Client: I have a nanobody designed against a bacterial BtpA/SgcQ family protein. How does it sit on the target?

Target sequence: MNRFRALFPGDKTIIGMIHLPPLPGYPESRGIDHAIQHAVADLHVLEQAGVDGVWIENEYDRPHRVTAEPETIAAMTAITRTVVQESNGVIVGCEILLNDPKASLAVARMSGAGFIRTDYFVDAMTRPEYGEFEIDADNLLIYRSAIDADDILILADIQVKYARMIRKRPLRESAQLACEKQADAIVVTGDLTGDAPVVEHLREAAKGVAASGQDTPILIGSGLDAKNATTLLADCGGAIVGTALMRDKAVDAGSVRALMRSLGN

Starting nanobody: QVQLQESGGGLVQAGGSLRLSCAASGSTGRLLVMGWYRQAPGKEREFVAAIRRRGSTDYADSVKGRFTISRDNAKNTVYLQMNSLKPEDTAVYYCAVYEGGYGSRNYWGQGTQVTVSS

Folding the sequences together gives this model.
């Protein structure tokens, strides 16, 4: 049984992204109340447009820390908890960038979020400014159980944008391994911010999911818009929609509404 | 903790109808998604239907046009009207709910048997 569909029934799931302004602990922060007001405003725009879920991340904490500081975890918990309380029908998720899925799970557990995203799950990858990333997916699952968070879903990127594989392999092999490590959904991105994956990437990931013997959904993690949605969603189970639907670092209602209309919503 | 009380299962002839109910109690948050799953002997549990708090619905292809899901938010109760039943609908039917808010969780009922005789 696919746990993602228990939370998101239907064939095509749309999750809207909420990019937070700089949080306390960063010099450009305008404080926790400002961040909360921003997040709630974006929640309402996304809810009114008819998305199935929302996703909160600390995008504008610049530079990102690889693992979260205590004040970031605290701020993310306060913001995510408020968004959960304000939600009137959408499922709420969160992620602490850059690579702290345990901290993301802790925030989700304490705030009532239903899922996290992790950019690194089964792939050892490198970025020039941060070095190498590898997590122990089995250890992450043990941690989830240890904090009584087994019901919180893990949406896992495979071969994520901006990073390079340390050990190259076909995308289907990353997809298969992520399923074997119990990802609740597989996220496929394009090569750059705002780029959608090509259909061949989605089909390659689908071959990996099929080889695992599971029915794990594949989500587009970047670049979906009203012009490409019908084509791309024919080959996957949904999308996380973000930068392409934003203006001035906030969700643009017109863009989100246009996307949802193109999907028959 | 949310407790689920299922009712309405039983034995029925092919072509007949049944209505399942599942009442949820003990919730401290909103029940964002409510739904029904089923498991036939020797098969994996499969999705049947779901309804979101705001009223939108989803159905498995195998039941579209025959089954109707509805909910009563004041009673925290979900219903499954099953018409034109076929022997392949025979299964244990499970209620499932997702509670939002603090400590969000999925909850499952104990299941109710539906048997459709030919």
């Amino acid at each position: 049984m696919n746990r993602f569909r228990a939370l998101f029934p239907g064939d095509k799931t749309i999750i809207g992204m909420i990019h937070l302004p700089p949080l306390p602990g960063y010099p450009e922060s305008r404080g926790i109340d400002h961040a909360i007001q921003h997040a709630v405003a974006d929640l309402h725009v996304l809810e009114q447009a008819g998305v199935d879920g929302v996703w909160i991340e600390n995008e504008y904490d610049r530079p990102h820390r690889v693992t979260a500081e205590p004040e970031t975890i605290a701020a993310m918990t306060a913001i995510t908890r408020t968004v959960v309380q304000e939600s009137n029908g959408v499922i709420v998720g969160c992620e602490i960038l850059l690579n702290d899925p345990k901290a993301s799970l802790a925030v989700a557990r304490m705030s009532g979020a239903g899922f996290i995203r992790t950019d690194y799950f089964v792939d050892a990858m490198t970025r020039p400014e941060y070095g190498e990333f590898e997590i122990d997916a089995d250890n992450l699952l043990i941690y989830r159980s240890a904090i009584d968070a087994d019901d919180i879903l893990i949406l896992a990127d495979i071969q994520v944008k901006y990073a390079r594989m340390i050990r190259k392999r076909p995308l289907r092999e990353s997809a298969q391994l992520a399923c074997e490590k119990q990802a609740d959904a597989i996220v496929v991105t394009g090569d750059l911010t705002g780029d959608a994956p090509v259909v061949e990437h989605l089909r390659e990931a689908a071959k990996g999911v099929a080889a695992s013997g599971q029915d794990t959904p594949i989500l587009i993690g970047s670049g979906l818009d009203a012009k490409n949605a019908t084509t791309l969603l024919a080959d996957c189970g949904g999308a996380i929609v973000g930068t392409a639907l934003m203006r001035d670092k906030a969700v643009d209602a017109g863009s989100v509404r246009a996307l949802m209309r193109s999907l028959g919503n | 903790q949310v407790q689920l009380q299922e009712s309405g299962g039983g034995l029925v002839q092919a072509g007949g109808s049944l209505r399942l109910s599942c009442a949820a109690s003990g919730s401290t948050g909103r029940l964002l998604v409510m739904g029904w799953y089923r498991q036939a002997p020797g098969k994996e549990r499969e999705f049947v239907a779901a309804i979101r708090r705001r009223g939108s619905t989803d159905y498995a292809d195998s039941v579209k046009g025959r089954f109707t899901i509805s909910r009563d938010n004041a009673k925290n109760t979900v219903y499954l009207q099953m018409n034109s039943l076929k022997p392949e609908d025979t299964a244990v039917y499970y209620c499932a709910v997702y509670e939002g808010g603090y400590g969000s969780r999925n909850y499952w009922g104990q299941g109710t048997q539906v048997t459709v005789s030919s």

Consultant: The structures and binding effects here are all computed, and none of these nanobodies has been made or assayed. Numbering is sequential along each chain, with no antibody scheme.

In CDR1, binder Arg30 hydrogen-bonds to the backbone of target Ser87, and Leu32 rests on target Ile91. Binder Val33, Phe47, Ala50, Arg52 and Asp58 surround target Pro9, with Arg52 also forming a salt bridge to target Asp52. CDR3 stretches across target Leu7, Arg81, Gly112, Asp148 and Asp151. This design is our first reference.

Client: What does p.Gly101Leu/p.Arg105Tyr do in CDR3?

Consultant: Binder Gly101 grazes target Val84, Ser111 and Gly112, while Arg105 forms a salt bridge with target Asp148. The mutant is predicted to bind far worse, with no reliable placement on the target. Losing the charge pair or crowding the loop could be responsible, but the two cannot be separated.

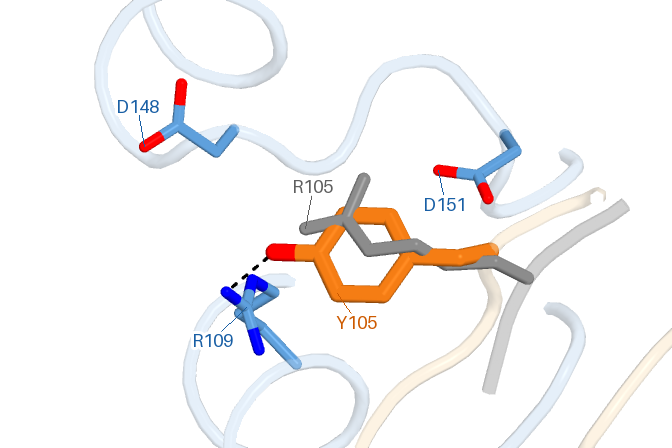
The p.Arg105Tyr site beside target Arg109, Asp148 and Asp151, with the old side chain gray, the new one orange and target residues blue. The close-ups each come from a single predicted structure, whose polar contacts are dashed; a bond that most other predictions lack is treated as absent in the text.

Client: And p.Arg30Tyr/p.Arg105Ile?

Consultant: Those arginines hold the backbone of target Ser87 and the carboxylate of target Asp148, respectively. Predicted binding is again far worse, and no dependable pose emerges. Both mutants remove binder Arg105, which suggests its salt bridge matters, though each carries another mutation.

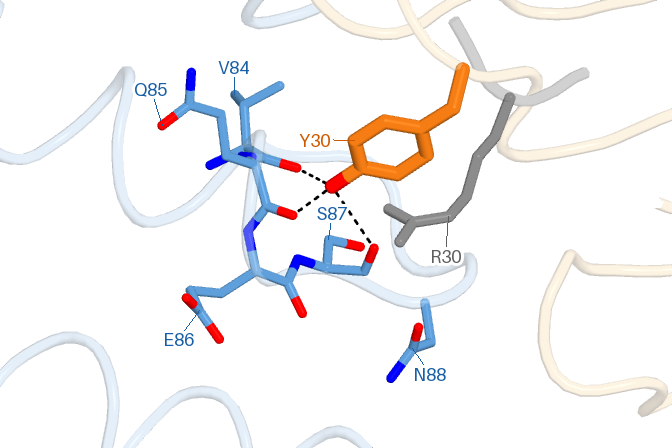
The p.Arg30Tyr site beside the target stretch from Val84 to Asn88.

Client: What about p.Leu32Gln/p.Arg54His?

Consultant: Binder Leu32 lies against target Ile91, and Arg54, in CDR2, against target Gly89. This pair is predicted to bind better and becomes the reference. Gln32 hydrogen-bonds to target Ser87 and the Gly89 backbone, while His54 keeps the packing. Binder Arg52 also trades its hydrogen bond to the target Pro9 backbone for bonds to the Asp52 and Gly89 backbones. The richer polar network may help, but neither mutation can claim the credit alone.

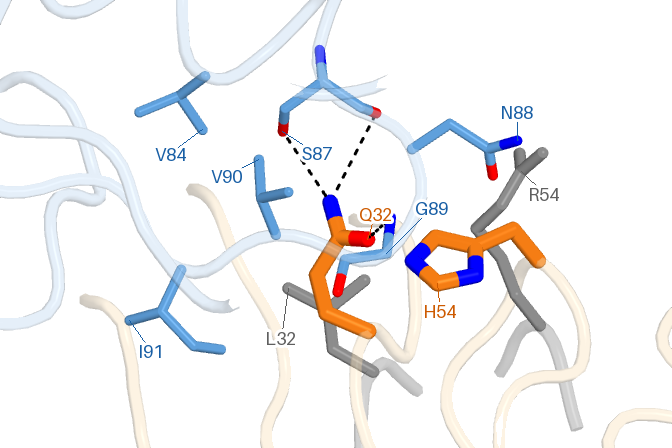
The p.Leu32Gln/p.Arg54His sites with target Val84 and Ser87 through Ile91.

Client: How does p.Gly100Leu compare with that?

Consultant: Gly100, in the binder's CDR3, only brushes target Val84 and Gly112. With leucine the design is predicted to bind worse, so the reference stays. Leu100 packs against Val84, but binder Tyr98 and Ser104 lose hydrogen bonds to the backbones of target Gly114 and Ala113. The added bulk probably nudges the loop out of position.

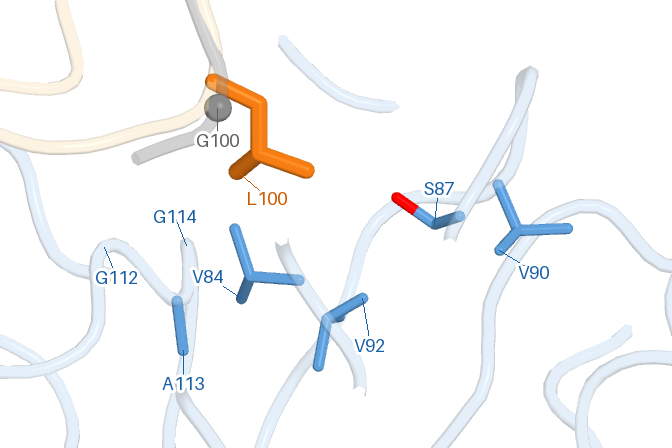
The p.Gly100Leu site near target Val84, Ser87 and Gly112 through Gly114.

Client: What happens with p.Arg53Leu in CDR2?

Consultant: Binder Arg53 lies against target Asn88 and hydrogen-bonds to it. The prediction is far worse binding, without a credible pose. Leucine's side chain cannot make that bond and may offer nothing in exchange, although without a pose this remains a guess.

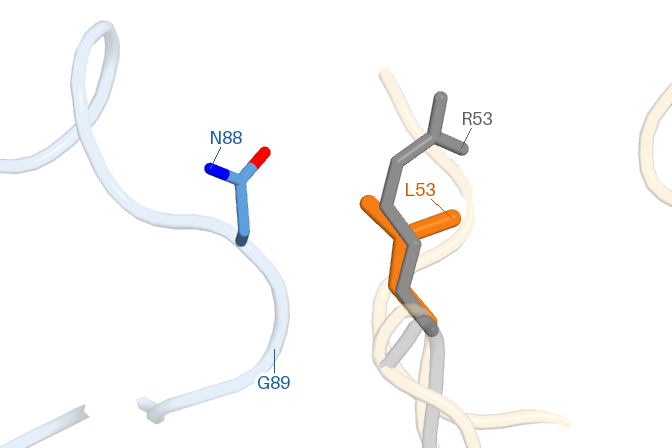
The p.Arg53Leu site next to target Asn88 and Gly89.

Client: And p.Asn106Phe, toward the end of CDR3?

Consultant: Binder Asn106 hydrogen-bonds to target Asp151 through its own backbone. The mutant is predicted to bind better and takes over as the reference. Phe106 retains that bond and adds packing on target Ala6. Since the bond needs no particular side chain, the ring seems to gain a nonpolar contact at little cost.

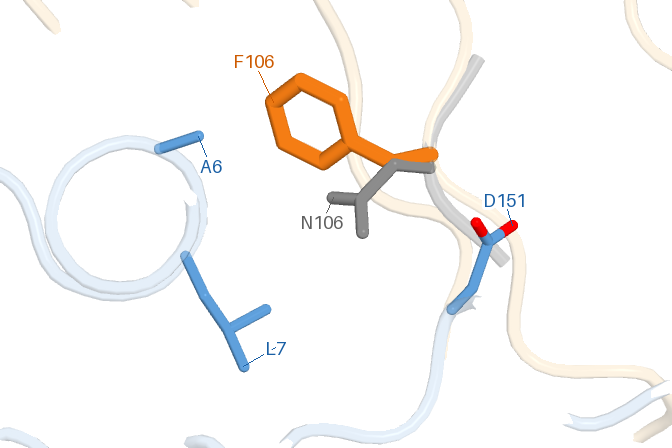
The p.Asn106Phe site with target Ala6, Leu7 and Asp151.

Client: How about p.Arg53Lys/p.Tyr102Phe?

Consultant: Binder Arg53 still packs and hydrogen-bonds with target Asn88, and Tyr102 in CDR3 does both with target Arg81. Together the mutations are predicted to bind far worse. Lys53 hardly reaches Asn88 or Gly89, while Phe102 keeps its packing but lacks the bonding hydroxyl. Binder Arg30 also shifts from target Ser87 to Val84 and Gln85. Chemically similar replacements can apparently disturb the fit, though I cannot say which does so here.

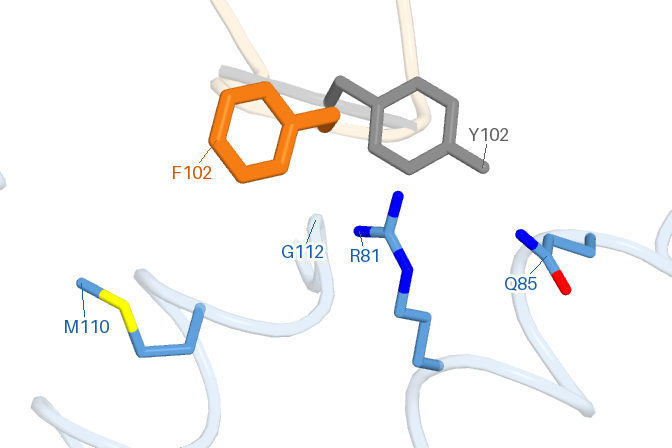
The p.Tyr102Phe site with target Arg81, Gln85, Met110 and Gly112.

Client: What does p.Gln32Leu/p.Asp58Tyr give?

Consultant: Binder Gln32 is bonded to target Ser87 and the Gly89 backbone, and Asp58 in CDR2 rests on target Pro9 and Gly10. Better binding is predicted, making this the reference. The restored Leu32 returns to target Ile91, Tyr58 covers Pro9 and Gly10, and binder Phe106 gains packing on target Leu7 and Asp151. Binder Phe47 and His54 lose their packing. Aromatic rings often sit well on proline, which may contribute, but the mutations arrive together. The glutamine's hydrogen bonds, at least, appear dispensable.

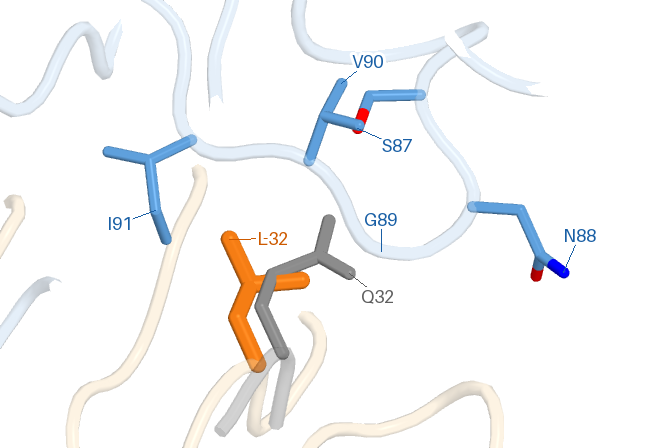
The p.Gln32Leu site beside the target stretch from Ser87 to Ile91.

Client: And the charge reversal p.Arg52Glu?

Consultant: Binder Arg52 packs on target Asp52, forms a salt bridge with it, and hydrogen-bonds to the backbones of target Asp52 and Gly89. Glutamate is predicted to bind worse. It loses those interactions and puts a negative charge near the aspartate, so attraction likely gives way to repulsion.

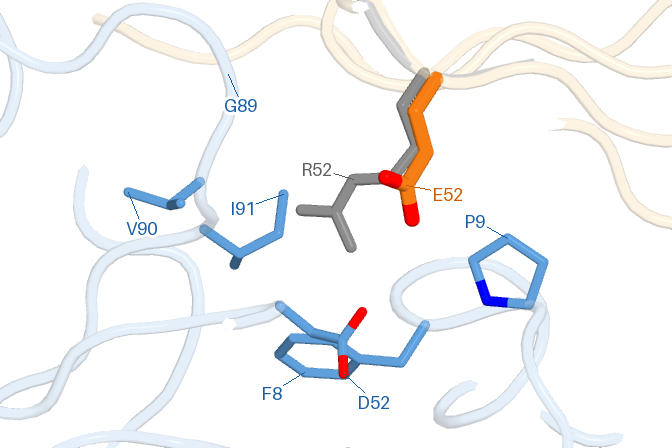
The p.Arg52Glu site with target Pro9, Asp52, Gly89 and Ile91.

Client: What about p.Tyr58His/p.Gly101Val?

Consultant: Binder Tyr58 covers target Pro9 and Gly10, while Gly101 skims target Arg81, Val84 and Gly112. This combination is predicted to bind far worse. His58 touches the same residues as tyrosine, and Val101 makes only faint contact with Gly112. A smaller ring or a stiffer CDR3 might be to blame, but the contacts do not settle it.

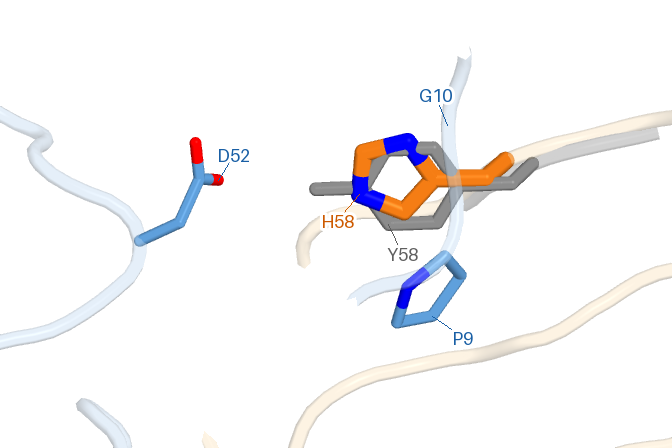
The p.Tyr58His site with target Pro9, Gly10 and Asp52.

Client: How does p.Arg53Tyr fare?

Consultant: In the current reference, binder Arg53 only grazes target Asn88. Tyrosine is predicted to bind better, and it is carried forward. Tyr53 packs on target Gly89, although binder Ser104 stops packing on target Gly112. A flat ring may suit the exposed backbone of a glycine, and the arginine has little contact left to lose. The earlier leucine and lysine mutants have different backgrounds, so the comparison with them is loose.

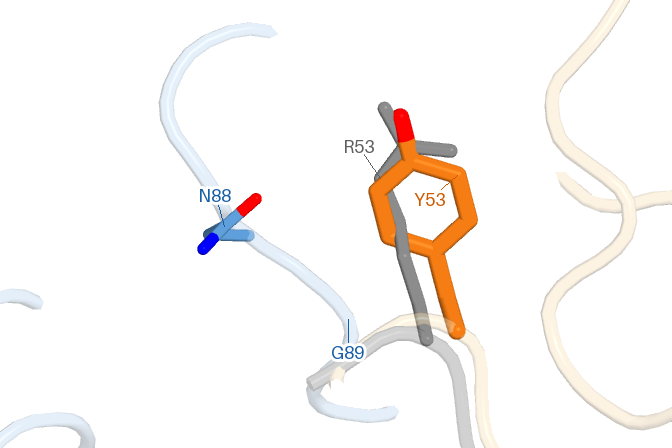
The p.Arg53Tyr site next to target Asn88 and Gly89.

Client: And p.Thr28Gly in CDR1?

Consultant: Binder Thr28 has no lasting contact with the target. Predicted binding is essentially unchanged, and the reference keeps threonine. Glycine makes no steady contact either, consistent with a position outside the interface.

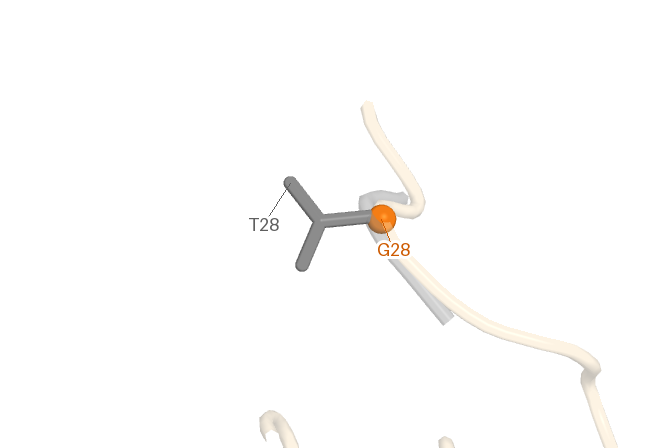
The p.Thr28Gly site, with no target residue near enough to be drawn.

Client: What does p.Tyr58Leu do?

Consultant: It replaces the binder ring lying over target Pro9 and Gly10. The mutant is predicted to bind far worse. Leu58 still touches both, but binder Arg52 loses its hydrogen bond to the target Gly89 backbone. Being nonpolar is apparently not enough here, and tyrosine's broad, flat shape may help seat CDR2.

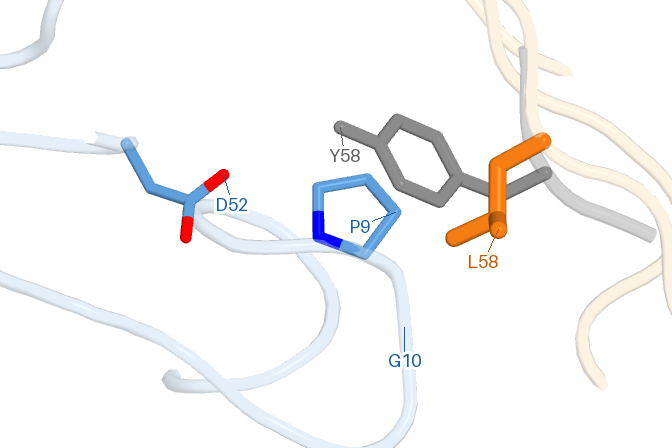
The p.Tyr58Leu site with target Pro9, Gly10 and Asp52.

Client: How about p.Tyr102Arg?

Consultant: Binder Tyr102 packs on target Arg81, hydrogen-bonds to Arg81 and Gln85, and bonds through its backbone to target Arg109. Arginine is predicted to bind about equally well, so the reference stands. Yet Arg102 keeps only a marginal contact with Arg109. The contacts do not explain this tolerance, and they caution against blaming the lost hydroxyl in the earlier double mutant.

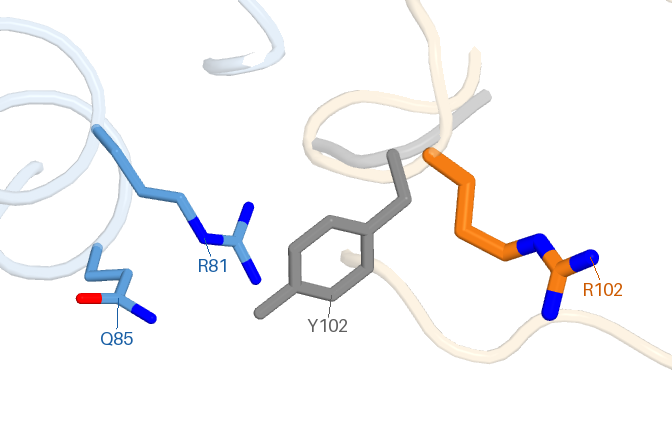
The p.Tyr102Arg site with target Arg81 and Gln85.

Client: And p.Gly101Thr?

Consultant: Binder Gly101 lightly touches target Val84 and Gly112. The prediction shows no real change, and glycine stays. Thr101 makes the same faint contacts, while binder Tyr102 loses its hydrogen bond to target Arg81. A small branched side chain seems to fit, so glycine is not strictly required.

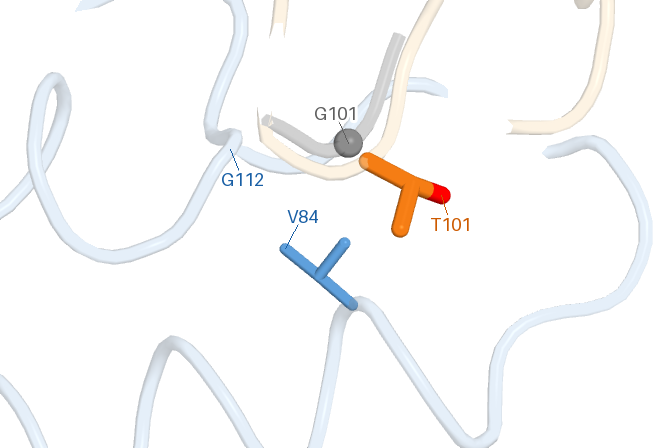
The p.Gly101Thr site with target Val84 and Gly112.

Client: What about p.Val33Ile in CDR1?

Consultant: Binder Val33 sits against target Pro9. With isoleucine, far worse binding is predicted. Ile33 reaches target Leu7 as well as Pro9, and binder Tyr98 and Ser104 gain packing on target Ile91 and Gly112. Those additions do not account for the drop. Perhaps the site is too snug for an extra carbon.

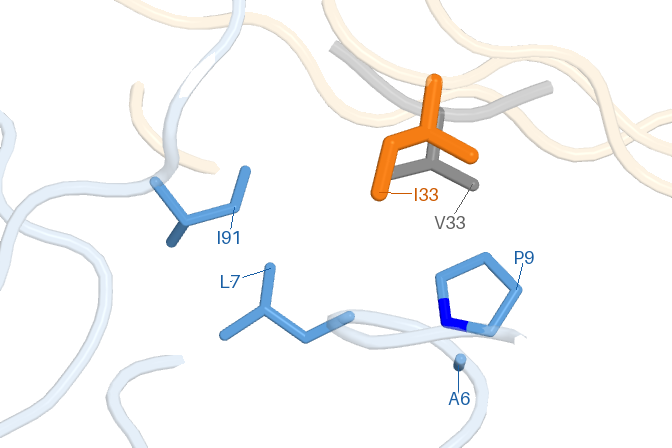
The p.Val33Ile site with target Ala6, Leu7, Pro9 and Ile91.

Client: Which design is best overall?

Consultant: The one carrying p.Arg53Tyr/p.Arg54His/p.Asp58Tyr/p.Asn106Phe, with position 32 back at leucine. It is predicted to bind far better than the starting nanobody, and its modelled interface is confident.

Final nanobody: QVQLQESGGGLVQAGGSLRLSCAASGSTGRLLVMGWYRQAPGKEREFVAAIRYHGSTYYADSVKGRFTISRDNAKNTVYLQMNSLKPEDTAVYYCAVYEGGYGSRFYWGQGTQVTVSS

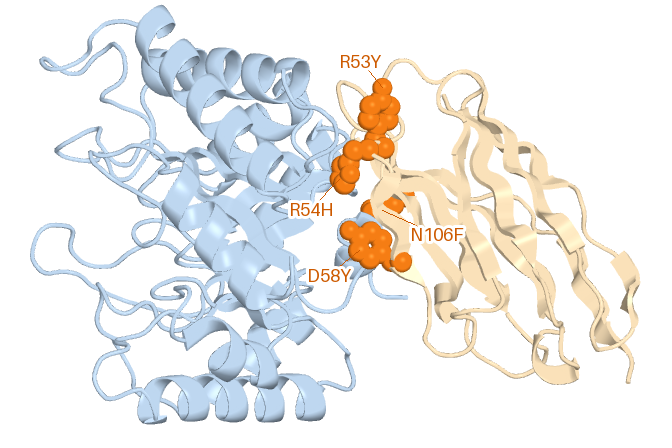
The whole final complex, with the target pale blue, the binder pale orange and side chains that differ from the start as orange spheres.

Client: So what does this target want from a binder?

Consultant: The predictions favor aromatic side chains on its small and nonpolar residues: binder Tyr58 over target Pro9 and Gly10, Tyr53 on target Gly89, and Phe106 on target Ala6 and Leu7. They also favor valine at binder position 33 against Pro9, glycine at 100, and arginine at 52 facing target Asp52.

Binder Arg105, paired with target Asp148, and Arg30, on the target Ser87 backbone, look worth keeping, though neither is changed alone. The same lack of a separate test applies to His54 on target Gly89 and Leu32 on target Ile91. Binder positions 28, 101 and 102 tolerate glycine, threonine and arginine, respectively.

The predictions argue against an acid at binder position 52, leucine at 53, 58 or 100, and even slightly more bulk at 33. Added contacts can accompany worse predicted binding, so each side chain has to suit the shape and charge of its site.